The target was a DUF2087 domain-containing protein from Eubacteriales.

Target sequence: MKSLNNFLDPEGRLVKFPSKRPLQMEALTYLAKKFSPDREYTEREVNELLLEWHTFKDPATLRRELYDRRFLDRDPYGRSYRLKEDFRRSLGGDGQEL

Starting nanobody, numbered sequentially along the chain: QVQLVESGGGVVQAGGSLRLSCAASGSVSKINRMAWYRQAPGNVRRLVAAIIKVNGQMNYEDSVRGRFTISRDNAENTVSLQMNSLKPEDTAIYYCNVRRIVRGYNDYENSWGQGTQVTVSS

Predicted structure:
């Protein structure tokens, strides 16, 4: 948490994508938490949400990372995204999120 | 090409309430975020509250959380800020801000209102 804070501006936006894997995973976790659970998003809506939470204007790369690192799932036709079920359940836990 | 018209500012005693309103017109179809910022004398302009169109997420500055409420009407071209339990520290010029998505959803442009003064007397 504290090390990720060096990558956030005062409005909580990611100012660059970290170069080291542990911080990359922290950044992606942070961004994934901005998505509403139990909702589907079009690719455009994913980009719009990511543009709110980062400053370097590259939502396509962040969307791809969220998908590749299994924070987002995508339908077989690529028309909608949603939080992966495993991640979604980890957000709803009350102390059993290990 | 988004025009913003702010209203609702004024002078109020501490503990009082005001409601700011901002109407957007023009190229409004790709507005993805509406927000209020404020600037007190000698300070930088800072975010007060924002609402994101895509999922309705609302973000507040810590000092106003629980006292201020941002809302967007059903037409989604007007954003309001209900300000309750006002303190002298809330005295500032309040600015409406919208972000409009451009360049195939890879970028955005900001538009700003002219600002409306809120003065909270003790």
């Amino acid at each position: 948490m504290k090390s990720l804070n060096n990558f956030l501006d005062p409005e909580g936006r990611l100012v660059k994508f970290p170069s080291k894997r542990p911080l990359q995973m922290e950044a992606l976790t942070y961004l994934a938490k901005k998505f509403s659970p139990d909702r589907e998003y079009t690719e455009r809506e994913v980009n719009e949400l990511l543009l709110e939470w980062h400053t370097f204007k590259d939502p396509a790369t962040l969307r791809r990372e969220l998908y590749d690192r299994r924070f987002l799932d995508r339908d077989p036709y690529g028309r909608s995204y949603r939080l992966k079920e495993d991640f979604r359940r980890s957000l709803g836990g009350d102390g059993q999120e290990l | 090409q988004v025009q913003l018209v702010e209203s609702g500012g004024g002078v109020v005693q501490a503990g009082g309430s005001l409601r700011l309103s901002c109407a957007a017109s023009g190229s409004v179809s790709k507005i993805n975020r509406m927000a209020w910022y404020r600037q007190a004398p000698g300070n930088v302009r800072r975010l007060v509250a924002a609402i994101i169109k895509v999922n309705g997420q609302m973000n507040y500055e810590d000092s106003v959380r629980g006292r201020f409420t941002i809302s967007r009407d059903n037409a989604e071209n007007t954003v309001s800020l209900q300000m309750n339990s006002l303190k002298p520290e809330d005295t500032a010029i309040y600015y409406c801000n919208v972000r409009r998505i451009v360049r195939g959803y890879n970028d955005y442009e900001n538009s700003w209102g002219q600002g409306t003064q809120v003065t909270v007397s003790s």

All structures were computed, and every statement about binding is a prediction from a modeled interface, not a measurement.

## Step 1: K53R

K53R, in CDR2, was predicted to be neutral. Neither the binder's lysine nor the arginine replacing it made lasting contact with the target, so exchanging one positive side chain for another probably had little to act on. The starting design remained the running best.

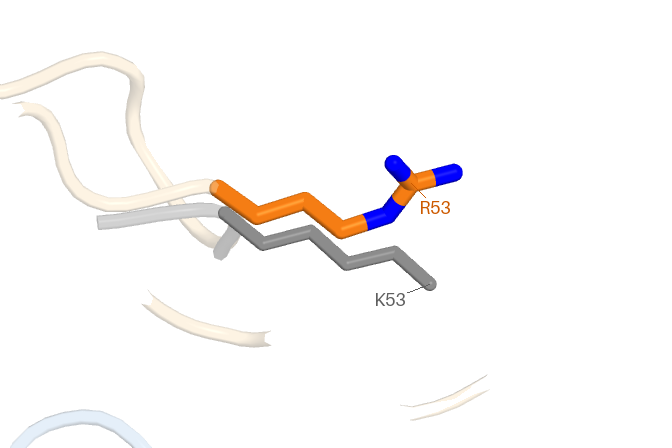
K53R, with no target residue near enough to draw; close-ups show the old side chain in gray, the new one in orange and target residues in blue. Here and below, any dashes link polar atoms that lie close in one sampled model; the description keeps to bonds found in a majority of the models.

## Step 2: Q57D

The calculation strongly disfavored Q57D, also in CDR2. The binder's Gln57 had hydrogen-bonded to the target's Trp53, whereas the aspartate variant could not be placed reliably. Aspartate is shorter and negatively charged, which may suit a surface rich in glutamates poorly. The edit was dropped.

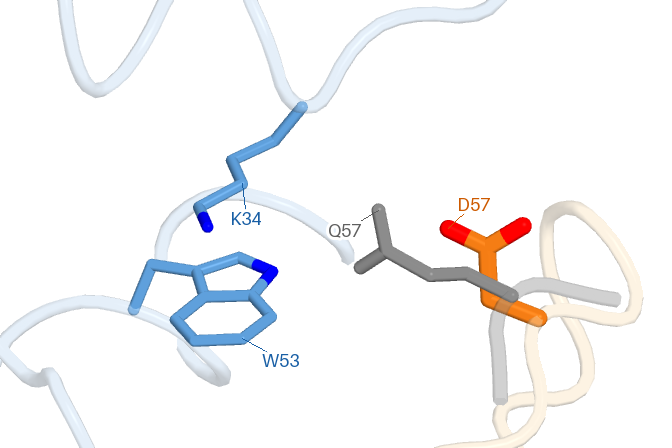
Q57D beside the target's Lys34 and Trp53.

## Step 3: I101Y

With I101Y in CDR3, predicted affinity fell sharply. The binder's Ile101 had rested against Glu48 on a target helix. Tyrosine left the binding arrangement uncertain, perhaps because its ring needed more room than the site offered. Isoleucine stayed.

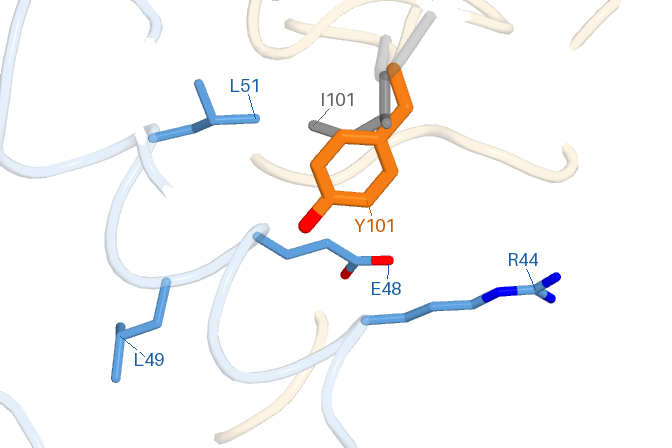
I101Y laid onto the earlier design's pose, with the target's Arg44, Glu48, Leu49 and Leu51.

## Step 4: Q57D/V102N/Y108Q

Q57D/V102N/Y108Q ranked far worse than the running best and was discarded. In the binder, Gln57 had hydrogen-bonded to the target's Trp53 and Tyr108 to the target's Arg13, while Val102 had no persistent partner. No dependable complex emerged. Q57D had been strongly disfavored alone, so the result said little about the two CDR3 edits.

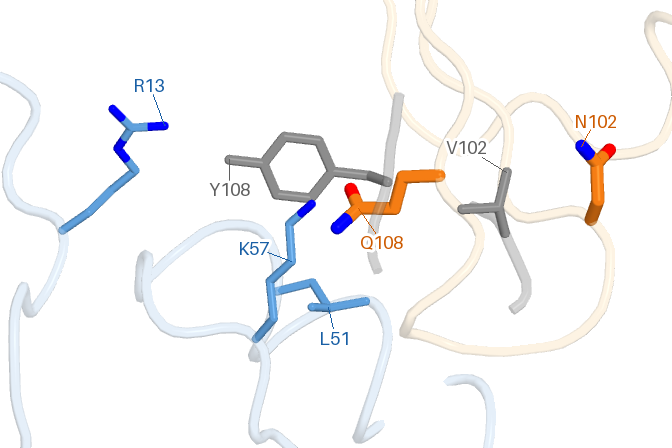
Y108Q and V102N, with the target's Arg13, Leu51 and Lys57.

## Step 5: R103L

R103L, in CDR3, was predicted to stabilize the complex and became the running best. Neither arginine nor leucine engaged the target consistently, so the contacts did not explain the gain. Removing a positive charge may have acted indirectly on the loop.

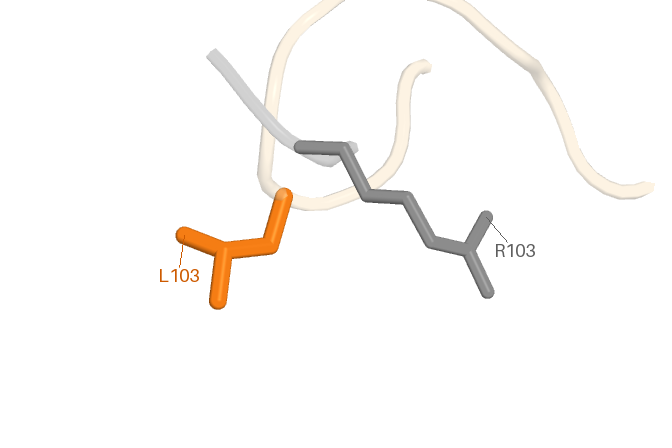
R103L, with no target residue close enough to be shown.

## Step 6: I101V

I101V ranked worse and was not kept. Valine still lay against the target's Glu48, as isoleucine had, and the binder's Tyr105 picked up contact with that glutamate too. Valine is one carbon smaller and may have filled the space less well, although the contacts showed no clear loss.

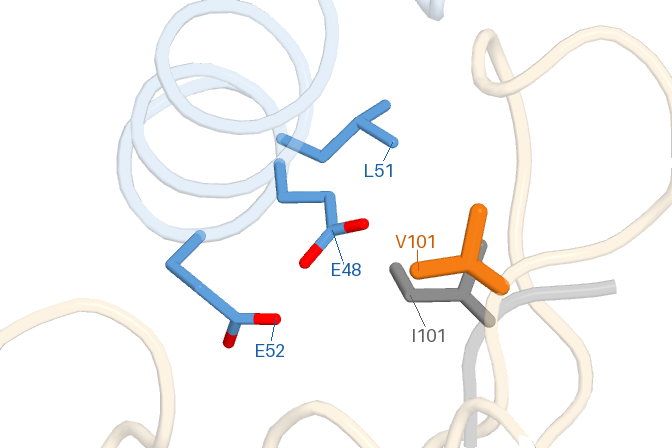
I101V near the target's Glu48, Leu51 and Glu52.

## Step 7: N55S

N55S, in CDR2, was predicted to be severely deleterious. The binder's Asn55 had hydrogen-bonded to the backbone of the target's Lys34 and to its Tyr41, while also lying against that tyrosine. With serine, the model found no convincing placement. A short hydroxyl side chain probably could not bridge these partners as the amide had, and asparagine was retained.

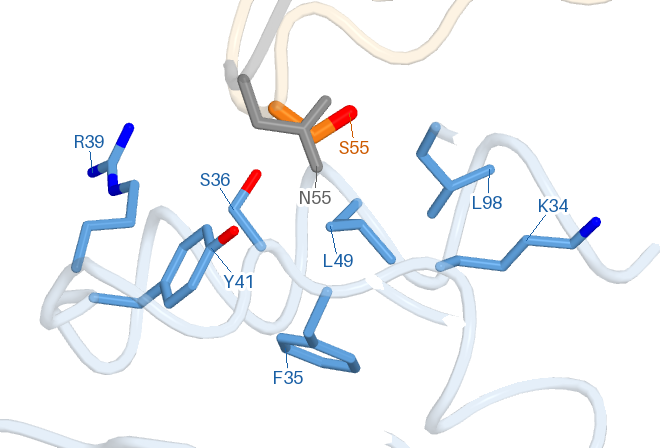
N55S among the target's Lys34, Phe35, Ser36, Arg39, Tyr41, Leu49 and Leu98.

## Step 8: N32G

Predicted affinity was essentially unchanged by N32G in CDR1. The binder's Asn32 had hydrogen-bonded to the target's Glu52 and to the backbone of its Glu48, whereas glycine only grazed Glu52. Those bonds apparently added little overall, as can happen when water makes an equally good partner. The running best kept Asn32.

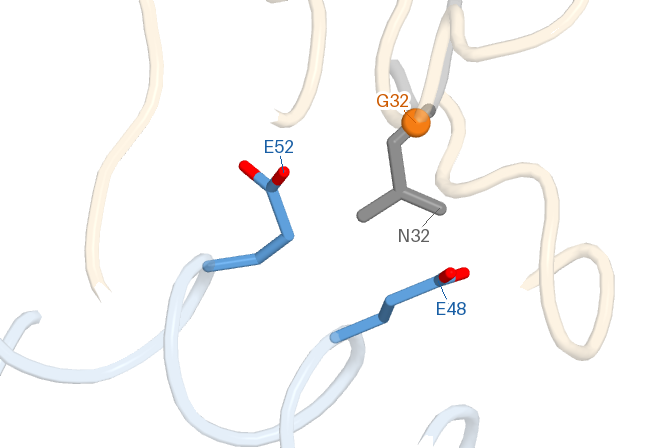
N32G with the target's Glu48 and Glu52.

## Step 9: N106Y

The calculation disfavored N106Y in CDR3. The binder's Asn106 had only brushed the target's Leu51, Lys57 and Pro59, while tyrosine settled against Pro59 and Ala60. Closer contact thus brought no predicted benefit, possibly because accommodating the ring strained the loop. The edit was set aside.

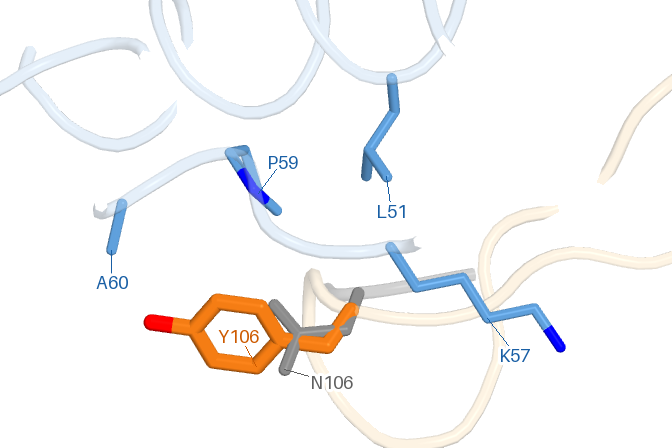
N106Y alongside the target's Leu51, Lys57, Pro59 and Ala60.

## Step 10: Q57A/M58A/Y105R

Q57A/M58A/Y105R was predicted to be beneficial, and all three edits entered the running best. In CDR2, the alanines gave up Gln57's hydrogen bond to the target's Trp53 and Met58's faint contact with the target's Glu97 and Leu98. In CDR3, Tyr105 had leaned on and hydrogen-bonded to the target's Arg44, whereas Arg105 merely skimmed the target's Lys57.

Meanwhile, the binder's unedited Asn106 gained a hydrogen bond to the backbone of that lysine and nestled against it and the target's Pro59. A repositioned CDR3 might explain the improvement, but no single edit could be credited. The Trp53 hydrogen bond proved dispensable here, suggesting that the penalty for Q57D had more to do with introducing aspartate than with losing glutamine.

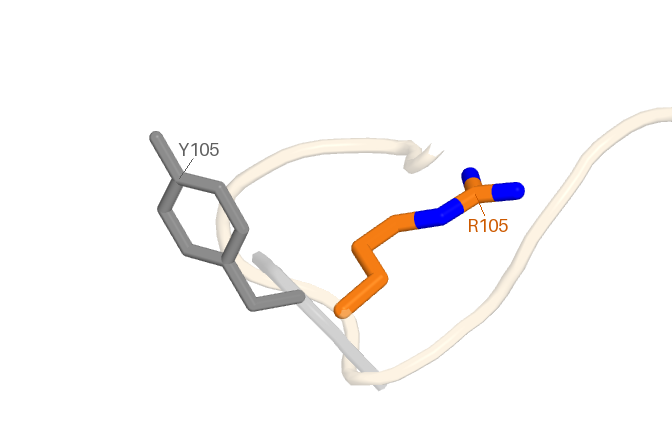
Y105R, with the old binder laid onto the new pose and no target residue near enough to draw.

## Step 11: I101V

On the updated running best, I101V was again predicted to destabilize the complex. The binder's Ile101 now made only glancing contact with the target's Leu51, and valine had no stable contact. The repeated penalty suggested that isoleucine's size mattered, perhaps partly by supporting CDR3 itself. Ile101 remained.

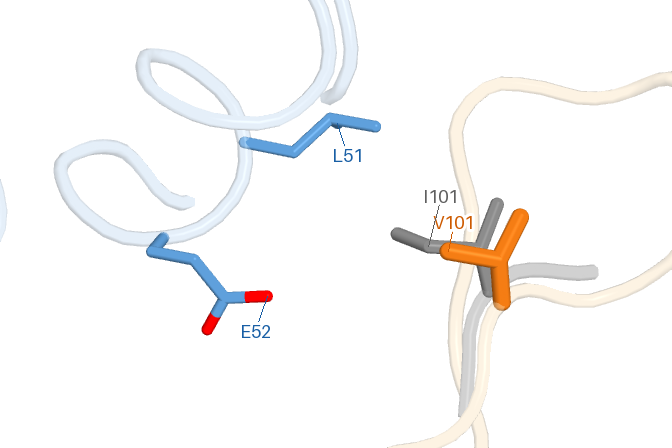
I101V with the target's Leu51 and Glu52.

## Step 12: D107E

Predicted affinity fell with D107E in CDR3, so it was not carried forward. The binder's Asp107 had both lain against the target's Lys57 and formed a salt bridge with it. Glutamate kept the contact but lost the bridge, and a new contact between the binder's Leu103 and the target's Arg44 did not compensate. The extra methylene probably misplaced an otherwise suitable charge.

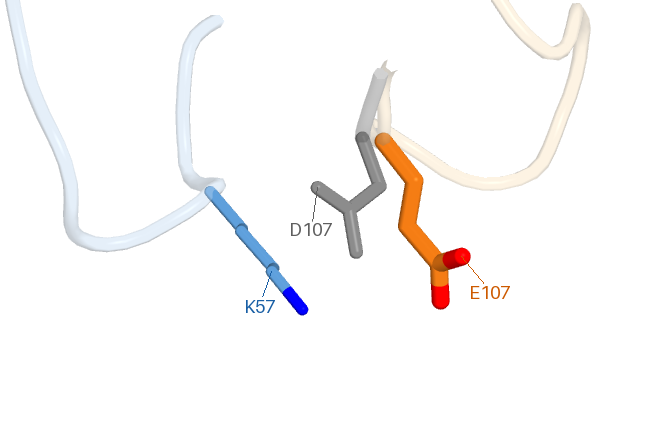
D107E next to the target's Lys57.

## Step 13: N55T/I101Y/N106F

N55T/I101Y/N106F ranked far below the running best and was dropped. The binder's Asn55 had hydrogen-bonded to the target's Ser36, Tyr41 and Lys34 backbone, and its Ile101 had lightly touched the target's Leu51. Its Asn106 had held the backbone of the target's Lys57 and lain against Pro59. The variant gave no trustworthy arrangement. The edits could not be separated, though each repeated or resembled one already disfavored alone.

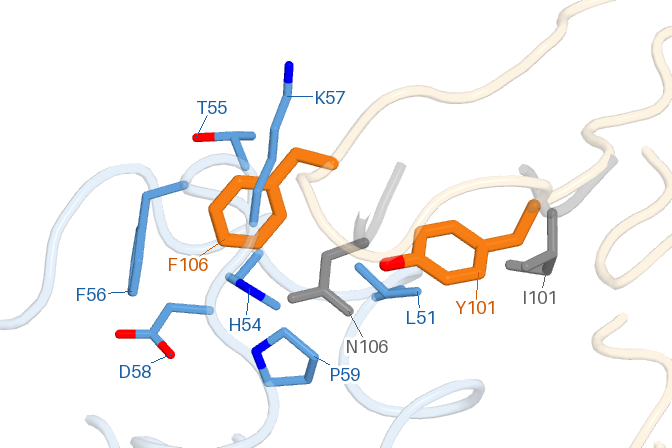
N106F and I101Y laid onto the earlier design's pose, with the target's Leu51 and its stretch from His54 to Pro59.

## Step 14: R33L

R33L, in CDR1, was predicted to destabilize the complex greatly. The binder's Arg33 had formed a salt bridge with Glu11 in a target loop and rested against the target's helical Glu52. The leucine variant could not be positioned with confidence, plausibly because a short, uncharged side chain offered these carboxylates no partner. Arginine was kept.

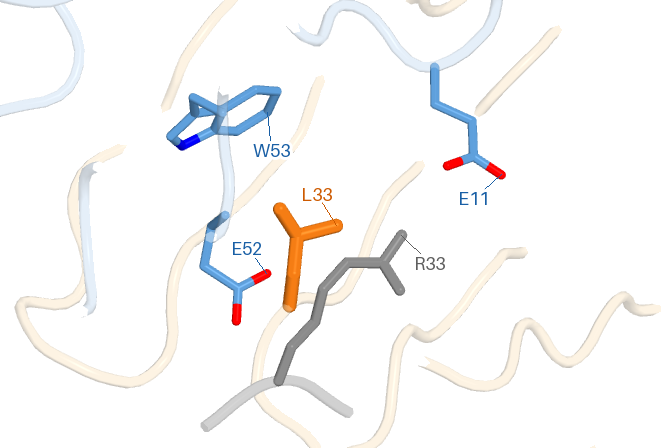
R33L with the target's Glu11, Glu52 and Trp53.

## Step 15: Y108T

The calculation favored Y108T in CDR3, making it the running best. The binder's Tyr108 had hydrogen-bonded to the target's Arg13, whereas threonine just grazed the target's Leu51 and Glu52. The binder's Arg99 also gained close contact with Glu52. Removing the ring may have let that arginine settle against the helix, outweighing the lost bond.

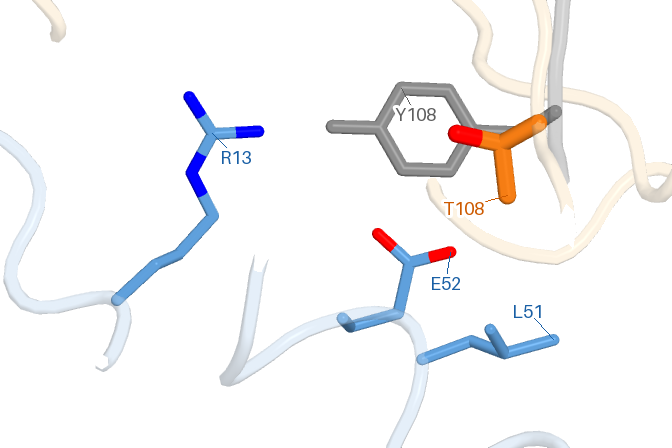
Y108T near the target's Arg13, Leu51 and Glu52.

## Step 16: N59Y

N59Y, in CDR2, was predicted to be deleterious and was not adopted. The binder's Asn59 had lain against the target's Trp53. Tyrosine preserved this, reached the target's Gln96, Glu97 and Leu98, and hydrogen-bonded to Gln96 and the Lys34 backbone. The binder's Ile101 also met the target's Leu51. These additions did not explain the decline, though holding the target's possibly flexible C-terminal end may have carried a cost.

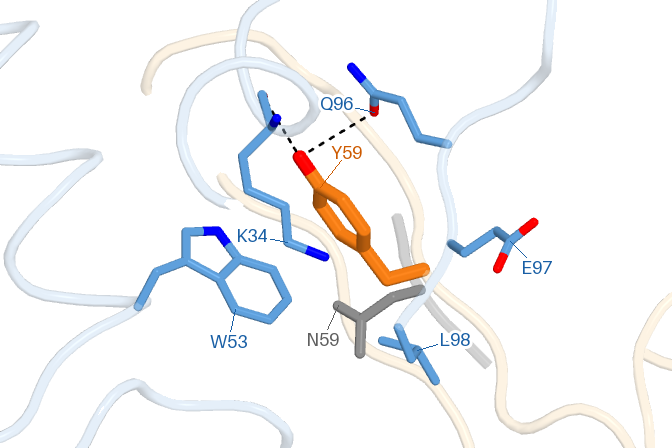
N59Y with the target's Lys34, Trp53, Gln96, Glu97 and Leu98.

## The final design

The best design overall came from step 15 and carried Q57A/M58A/R103L/Y105R/Y108T. It ranked far better than the start, and its interface was predicted with confidence.

Final sequence: QVQLVESGGGVVQAGGSLRLSCAASGSVSKINRMAWYRQAPGNVRRLVAAIIKVNGAANYEDSVRGRFTISRDNAENTVSLQMNSLKPEDTAIYYCNVRRIVLGRNDTENSWGQGTQVTVSS

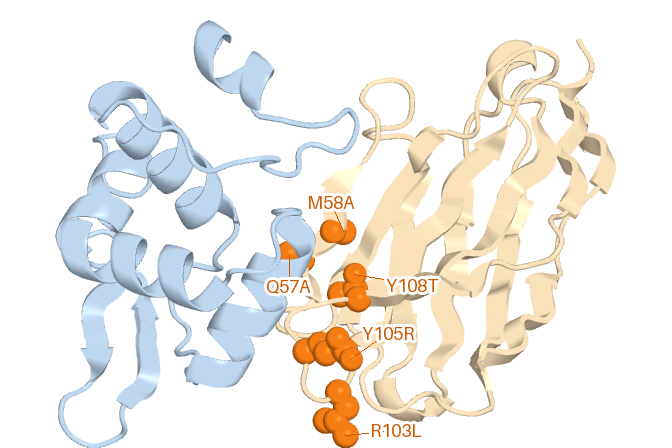
The whole final complex, with the target in pale blue, the binder in pale orange and side chains that differ from the start as orange spheres.

## What this target wants

The predictions favored positive charge facing the target's Glu11 and Glu52. In the final model, the binder's Arg33 formed a salt bridge with Glu11, and its Arg99 bridged to both glutamates despite lying near the target's Arg13. They also favored an amide at binder position 55, bonding to the target's Ser36, Tyr41 and Lys34 backbone. At the target's Lys57, they preferred the binder's compact Asn106 for the backbone and Asp107 for the charge.

Aliphatic side chains completed the interface. The binder's Ile52 covered the target's Leu49, Glu52 and Trp53, its Val54 met Tyr41, Glu45 and Glu48, and its Ile101 lay against Glu48. Framework Tyr37 and Leu47 flanked the target's Glu11. Of these binder positions, only 101 was varied, and isoleucine ranked above both smaller and larger replacements. The calculation also favored Leu103, Thr108 and, as a group, Ala57, Ala58 and Arg105, though none made substantial direct contact.

In the binder, the predictions argued against leucine at 33, serine at 55, aspartate at 57, glutamate at 107 and tyrosine at 59, 101 or 106. Added contacts alone were a poor guide: bulky rings that gained them ranked worse, while some edits that gave up hydrogen bonds ranked better.